The target is the sporulation initiation phosphotransferase B C-terminal domain-containing protein from Fictibacillus.

Target sequence: MSRDWSTLEVLRHARHDWLNQLQLIKANLSLGRTERANEIIEEIILFSRHESSLMNLKVPELAEYLITFNWLKHPIILETRVSGEAKNLSFAENELLDVCRFLFDMISQAVSPLAENRLVFTIANQKDFSSFMYRLTGSIHNEEAVKKGFEHFQKTHKLFDVIESYIHSDEVFLVLQLENAKN

Starting minibinder sequence: SSEEELERLEQEFREVDPENPELVRSYAAEGSAEEIIAERENELRARFKELLAAYKAAVAAAQ

Predicted complex (target, then binder):
Amino acid sequence: MSRDWSTLEVLRHARHDWLNQLQLIKANLSLGRTERANEIIEEIILFSRHESSLMNLKVPELAEYLITFNWLKHPIILETRVSGEAKNLSFAENELLDVCRFLFDMISQAVSPLAENRLVFTIANQKDFSSFMYRLTGSIHNEEAVKKGFEHFQKTHKLFDVIESYIHSDEVFLVLQLENAKN
Amino acid sequence: SSEEELERLEQEFREVDPENPELVRSYAAEGSAEEIIAERENELRARFKELLAAYKAAVAAAQ
Repeated sequence: MSRDWSTLEVLRHARHDWLNQLQLIKANLSLGRTERANEIIEEIILFSRHESSLMNLKVPELAEYLITFNWLKHPIILETRVSGEAKNLSFAENELLDVCRFLFDMISQAVSPLAENRLVFTIANQKDFSSFMYRLTGSIHNEEAVKKGFEHFQKTHKLFDVIESYIHSDEVFLVLQLENAKN
Repeated sequence: SSEEELERLEQEFREVDPENPELVRSYAAEGSAEEIIAERENELRARFKELLAAYKAAVAAAQ
């Protein structure tokens, strides 16, 4: 079920994110940590490029879900990456959103909430297909639940081909592939 | 300097605070407070991005 954000809620969260980034840069500069400040700045610039690329895929509900995910308290931290040329993914938006909601929720229930759990979701656009990669690093308490979740997903979401999957106590990886729209 | 520009930008963000009811009420007298705040925050974000790009370029030129 999607989260309904009011305009003021969006502004408050976006403002807090920008102020936190600014203050982090200031803190490192004031401590003489110029190299660390440079790394933070490069990360912010790269993140902004990924966010802009996500906005260009014509998937507004998915983009909102991904961009606002970390504004709610979850046992995982999401990072979204987009590579390749801009492409219209609107034909697959609803199913991709359902897959992301299912996977993020299932993984969140399977990780140790006291560990640092990071999920990198990558959309990689190629000429004839797109890949969707989910990489969790952290601490997984319930590997069997993740395995059953992947089996359930494969039975219910036929639009995507599963190219690779594996599950370990400290890492989960899944690669989905979607052919370009024919029409 | 870059630190001075960051400090000024931080102060301008604080002047556009959607949690400040007096500010929201003041903007509502001029039109839609949400639209006015969003436009001003977008301008500040664009200036922030330009500042970061300039800083990165200056660091690269020094190496």

All structures and binding outcomes described here are computed predictions, and none comes from an experiment.

Round 1. What happens when the binder swaps L to F at position 52, in helix 3?

Result: The modelled interaction gets much weaker. L52 nestles among the target's I25, I41, I44 and I45, whereas the variant cannot be placed reliably on the target. This isoleucine cluster probably fits leucine better than a larger, rigid ring. The starting design remains the running best.

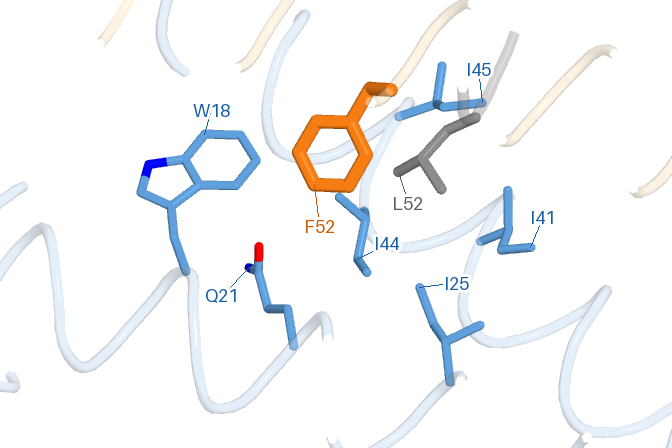
L to F at position 52, overlaid on the earlier pose, with the old side chain gray, the new one orange and target residues, including I25, I41, I44 and I45, blue. Only one of the repeated predictions is pictured each time, with dashes for its possible hydrogen bonds; the description keeps to bonds found in a majority of the models.

Round 2. What comes of two swaps in the binder's loop, D to A at position 17 and P to W at position 18?

Result: The pair is predicted to impair binding severely and is dropped. D17 forms a salt bridge with target R15, and P18 rests against target L11, R12 and R15. The variant has no dependable binding geometry, and the lost charge, the added bulk or both could be responsible.

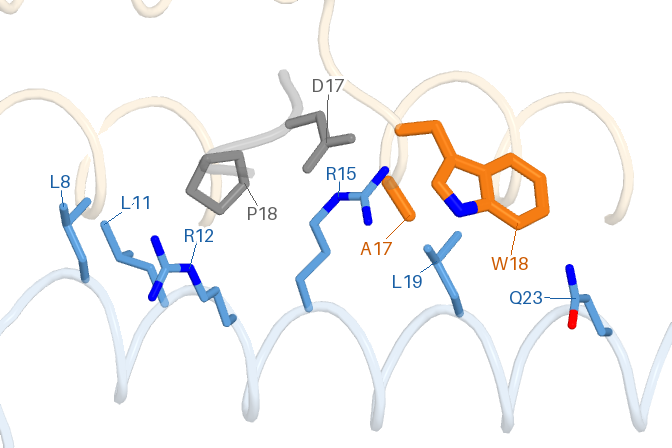
D to A at position 17 and P to W at position 18, overlaid on the earlier pose near target L11, R12 and R15.

Round 3. How does D to A at position 17 fare alone?

Result: The modelled interaction again gets far weaker, so D17 stays. Alanine cannot form the salt bridge to target R15, and the binder's placement becomes uncertain. That charge pair likely anchors the loop, since this swap is damaging even with P18 intact.

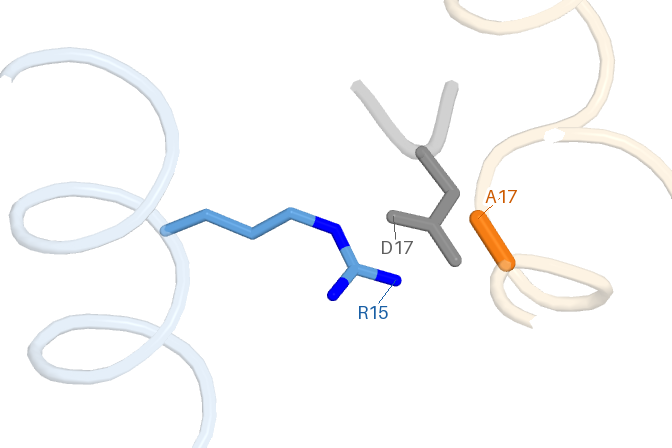
D to A at position 17, overlaid on the earlier pose beside target R15.

Round 4. What if helix 1 takes L to G at position 9 and R to E at position 14?

Result: Predicted binding is greatly impaired, and neither swap is kept. L9 only grazes target L22, as R14 does target R15 and Q23, yet the variant yields no trustworthy complex. Such light contacts explain little. Glycine may destabilize the helix, but its effect cannot be separated from the charge reversal.

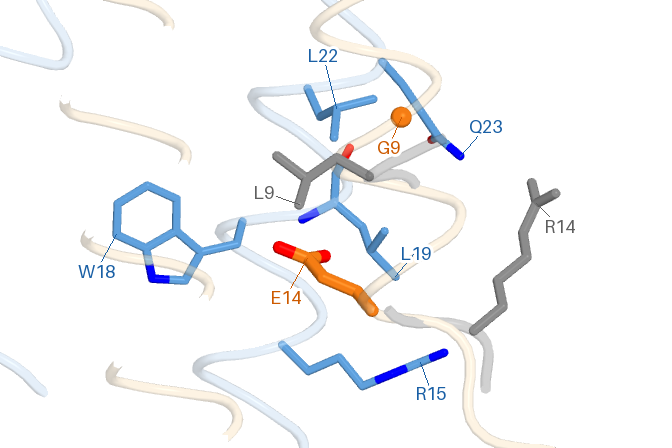
L to G at position 9 and R to E at position 14, overlaid on the earlier pose near target R15, L22 and Q23.

Round 5. What follows from K to I at position 49 and K to Y at position 56, both in helix 3?

Result: The modelled interaction gets much stronger, and this variant becomes the running best. K49 lies against target W18 and hydrogen bonds to S48, while I49 touches both without the bond. K56 meets target E42 and I45 but sits near the like charge of target R49. Y56 instead contacts target I41 and hydrogen bonds to E42.

Elsewhere, binder R14 gains a backbone hydrogen bond with target R15, binder E41 reaches target L11, and binder R45 forms a salt bridge with target E51, while binder E3 slips away from target L29. Less repulsion and more nonpolar contact plausibly help, though neither swap can take the credit alone.

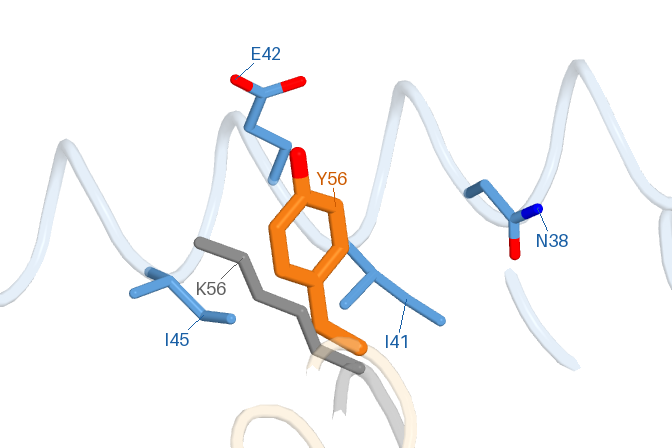
K to Y at position 56, with target N38, I41, E42 and I45.

Round 6. How does the running best respond to A to I at position 38, in helix 3?

Result: This swap is predicted to impair binding sharply, so A38 stays. Its methyl group sits against target L11, and with isoleucine no reliable arrangement emerges. The space seems too tight for a branched side chain.

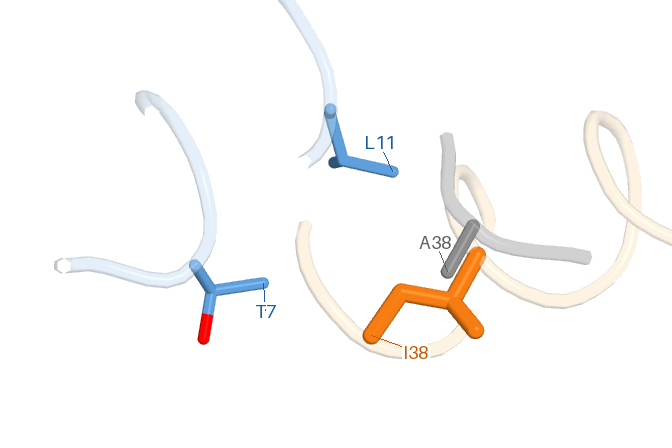
A to I at position 38, with target T7 and L11.

Round 7. What about F to I at position 48 together with Y to R at position 56, in helix 3?

Result: The modelled interaction is far weaker, and both swaps are discarded. F48 touches target W18, L22 and I25, but I48 misses I25. R56 still meets target I41 and E42 but lacks tyrosine's hydrogen bond. Despite some new packing by binder F13 and I49, L6 loses target L22 and K26, and F13 loses its backbone hydrogen bond with target R15. Shorter reach at 48 and renewed positive charge at 56 may both contribute.

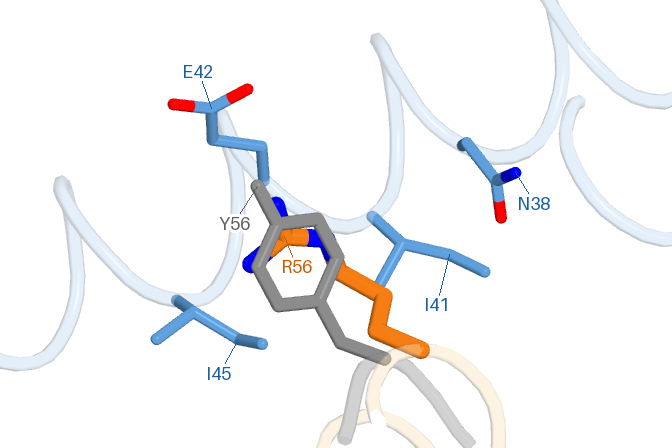
Y to R at position 56, with target N38, I41, E42 and I45.

Round 8. What do R to G at position 14, in helix 1, and I to F at position 49, in helix 3, do together?

Result: They are predicted to impair binding heavily and are not carried forward. In the running best, R14 makes a backbone hydrogen bond with target R15, and I49 lies against target W18 and S48. The variant's contacts are too uncertain to read. Glycine might loosen the backbone, or phenylalanine might crowd its neighbours.

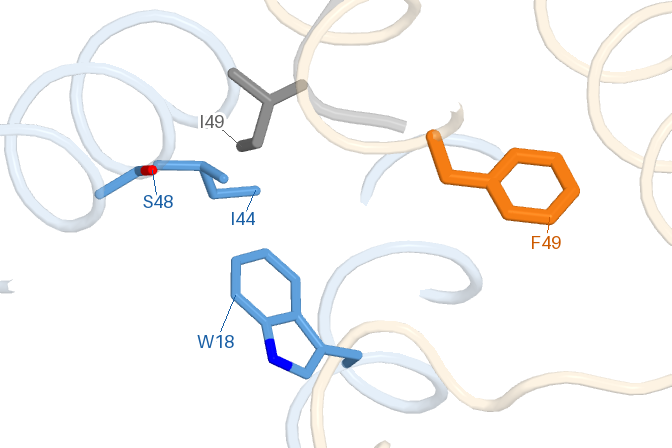
I to F at position 49, overlaid on the earlier pose near target W18, I44 and S48.

Round 9. What is the effect of E to H at position 3 and E to Y at position 7, in helix 1?

Result: The modelled interaction weakens greatly, so both glutamates stay. H3 makes fuller contact with target L29 than E3 does, but Y7 finds no stable partner to replace the salt bridge from E7 to target K26. Binder L6 also loses target L22 and K26. The broken charge pair is a plausible cause, though it is not tested alone.

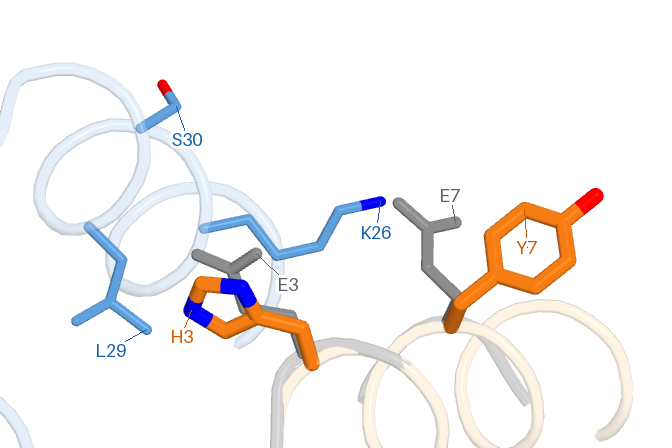
E to H at position 3 and E to Y at position 7, with target K26, L29 and S30.

Round 10. How does E to N at position 34, in helix 3, turn out?

Result: Predicted binding is strongly impaired, and E34 is retained. Glutamate spans target T7 and L8, while the shorter, neutral asparagine reaches only T7. Binder P18 picks up target L8 but loses R12, and binder A38 and L6 lose target L11 and K26, respectively. Glutamate's length or charge may help seat this end of the binder.

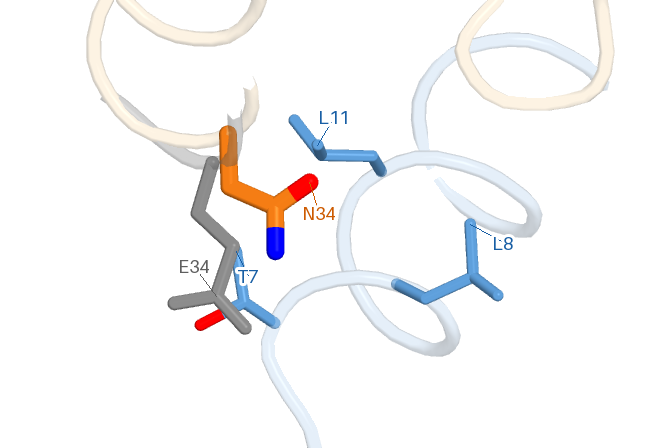
E to N at position 34, with target T7, L8 and L11.

Round 11. What happens with L to V at position 9 and R to K at position 14, in helix 1?

Result: A much weaker modelled interaction rules the pair out. V9 brushes target L22 as L9 does, and K14 preserves the backbone hydrogen bond with target R15. Only the contact between binder Y56 and target I41 disappears, so the contacts do not account for a loss this large.

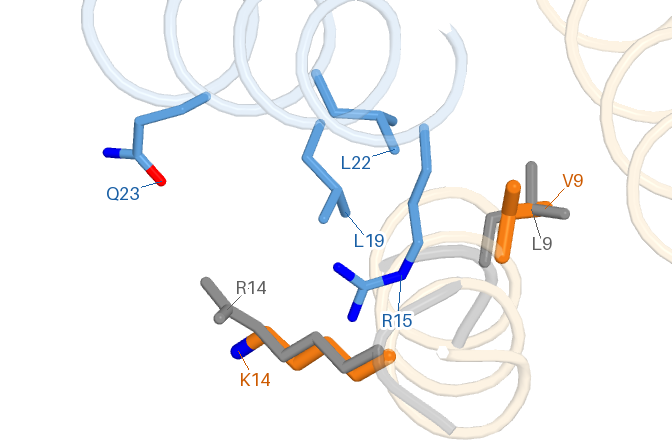
L to V at position 9 and R to K at position 14, with target R15, L19, L22 and Q23.

Round 12. What if P to W at position 18, in the loop, accompanies E to F at position 41, in helix 3?

Result: The combination is predicted to impair binding greatly and is set aside. Binder P18 and E41 both touch target L11, and P18 also meets R12. With two large rings there, the binder has no convincing placement. Crowding around L11 or loss of proline's hold on the loop shape could explain it.

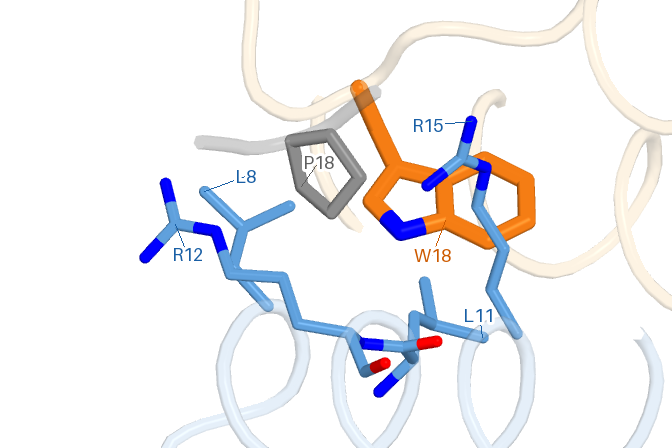
P to W at position 18, with target L8, L11, R12 and R15.

Round 13. What does E to D at position 10, in helix 1, do?

Result: It makes the modelled interaction far weaker, so E10 stays. Aspartate keeps the contact with target L22 and the salt bridge to K26 but loses the hydrogen bond to Q23. Binder L6 also parts from target L22 and K26, and binder Y56 from target I41. Because the charge is unchanged, glutamate's extra reach appears to matter.

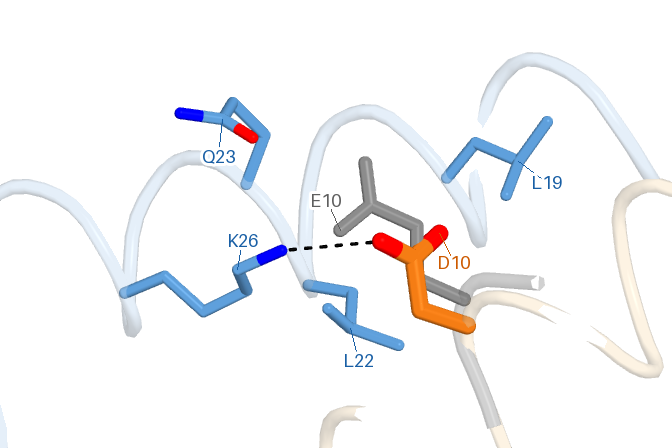
E to D at position 10, with target L19, L22, Q23 and K26.

Round 14. How do R to G at position 14, in helix 1, and E to T at position 41, in helix 3, fare?

Result: The modelled interaction gets weaker, and the running best stands. T41 touches target L11 just as E41 does, while G14 gives up the backbone hydrogen bond and only skims target R15. That loss may explain the decline, but the threonine could share the blame.

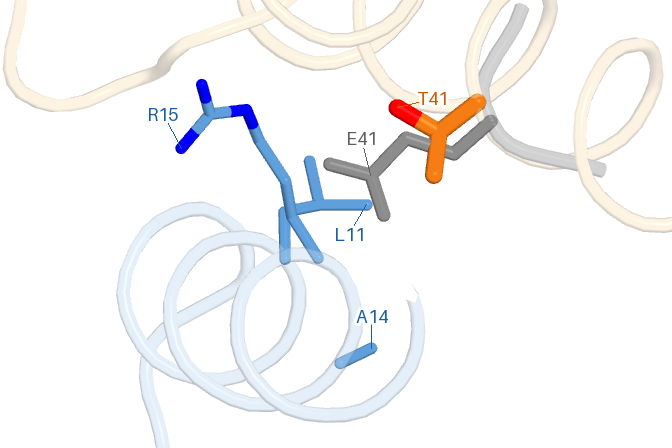
E to T at position 41, with target L11, A14 and R15.

Round 15. What comes of E to L at position 41 alone?

Result: The swap is predicted to improve binding and joins the running best. L41 keeps the contact with target L11 and adds R15. Binder F48 gains target Q21, although F48 and I49 both lose target W18. Leucine probably suits L11 and the nonpolar stem of R15 better than glutamate does. Phenylalanine and threonine appear here only alongside other swaps, so their own effects remain unclear.

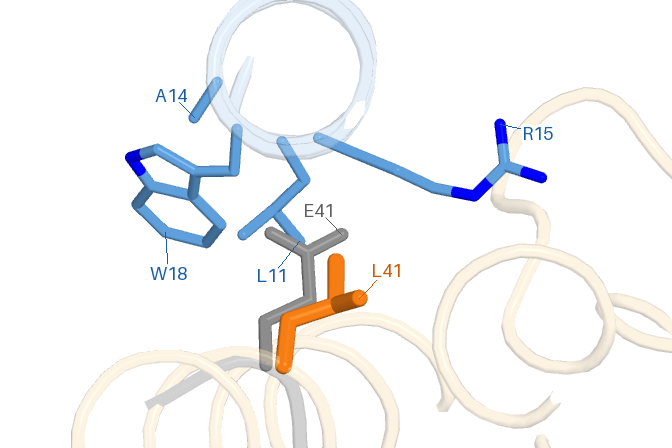
E to L at position 41, with target L11, A14, R15 and W18.

Round 16. What follows from S to F at position 2, in helix 1, and A to K at position 53, in helix 3?

Result: The modelled interaction gets stronger, and both swaps are carried forward. S2 has no lasting contact, whereas F2 lies across target I25, L29 and I41. K53 settles against target I45, which A53 hardly reaches. The ring and lysine's carbon chain likely cover more hydrophobic surface, though their separate shares are unknown.

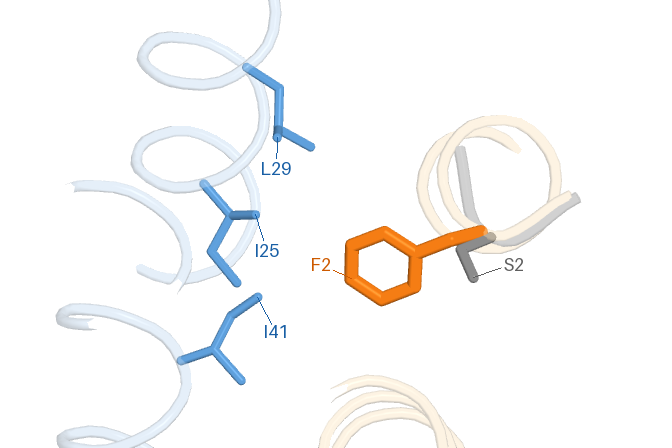
S to F at position 2, with target I25, L29 and I41.

Round 17. What is the effect of Y to H at position 56, in helix 3?

Result: Predicted binding is essentially unchanged, and the running best keeps Y56. Histidine retains contact with target E42 and I45 but loses I41 and the hydrogen bond to E42. That bond therefore seems dispensable, at least when another aromatic ring fills the site.

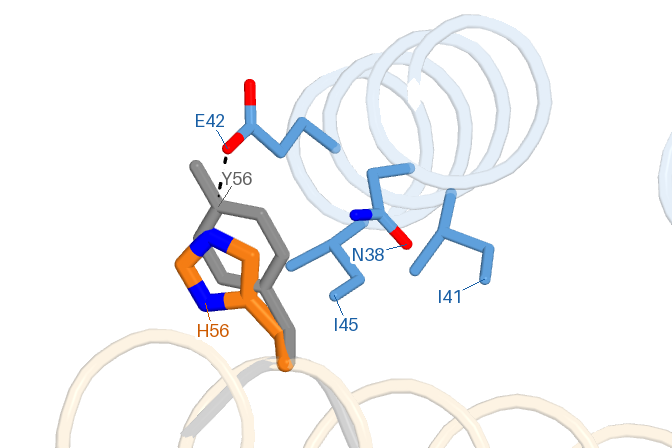
Y to H at position 56, with target N38, I41, E42 and I45.

The best design overall comes from round 16. It differs from the start by carrying F2, L41, I49, K53 and Y56, and its modelled interaction is much stronger, with a confidently predicted interface.

Final sequence: SFEEELERLEQEFREVDPENPELVRSYAAEGSAEEIIAERLNELRARFIELLKAYYAAVAAAQ

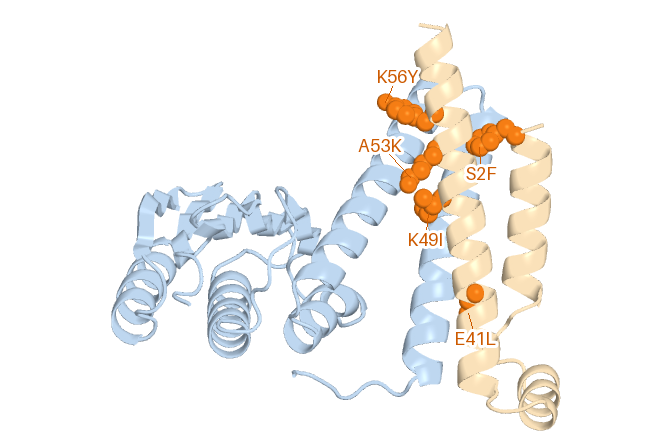
The whole final complex, with the target pale blue, the binder pale orange and the side chains that differ from the start as orange spheres.

Against this target, the predictions favor well-fitted hydrophobic side chains over the patch formed by target L22, I25, L29, I41, I44 and I45. Binder F2, L6, F13, F48 and L52 cover it, with leucine clearly preferred to phenylalanine at 52. Along its edge, the favored designs combine isoleucine at binder position 49 with tyrosine or histidine at 56 and lysine at 53. Beside target L11, they have a small alanine at 38 and a leucine at 41.

The predictions also favor acidic residues facing the target's positive charges: binder D17 against target R15, and binder E7 and E10 against target K26, with E10 long enough to reach Q23 as well. Single swaps argue against removing the acid at 17, shortening the glutamates at 10 and 34, or adding bulk at 38 and 52. Paired swaps argue, less conclusively, against glycine in helix 1, tryptophan at 18, a smaller side chain at 48 and a positive charge at 56.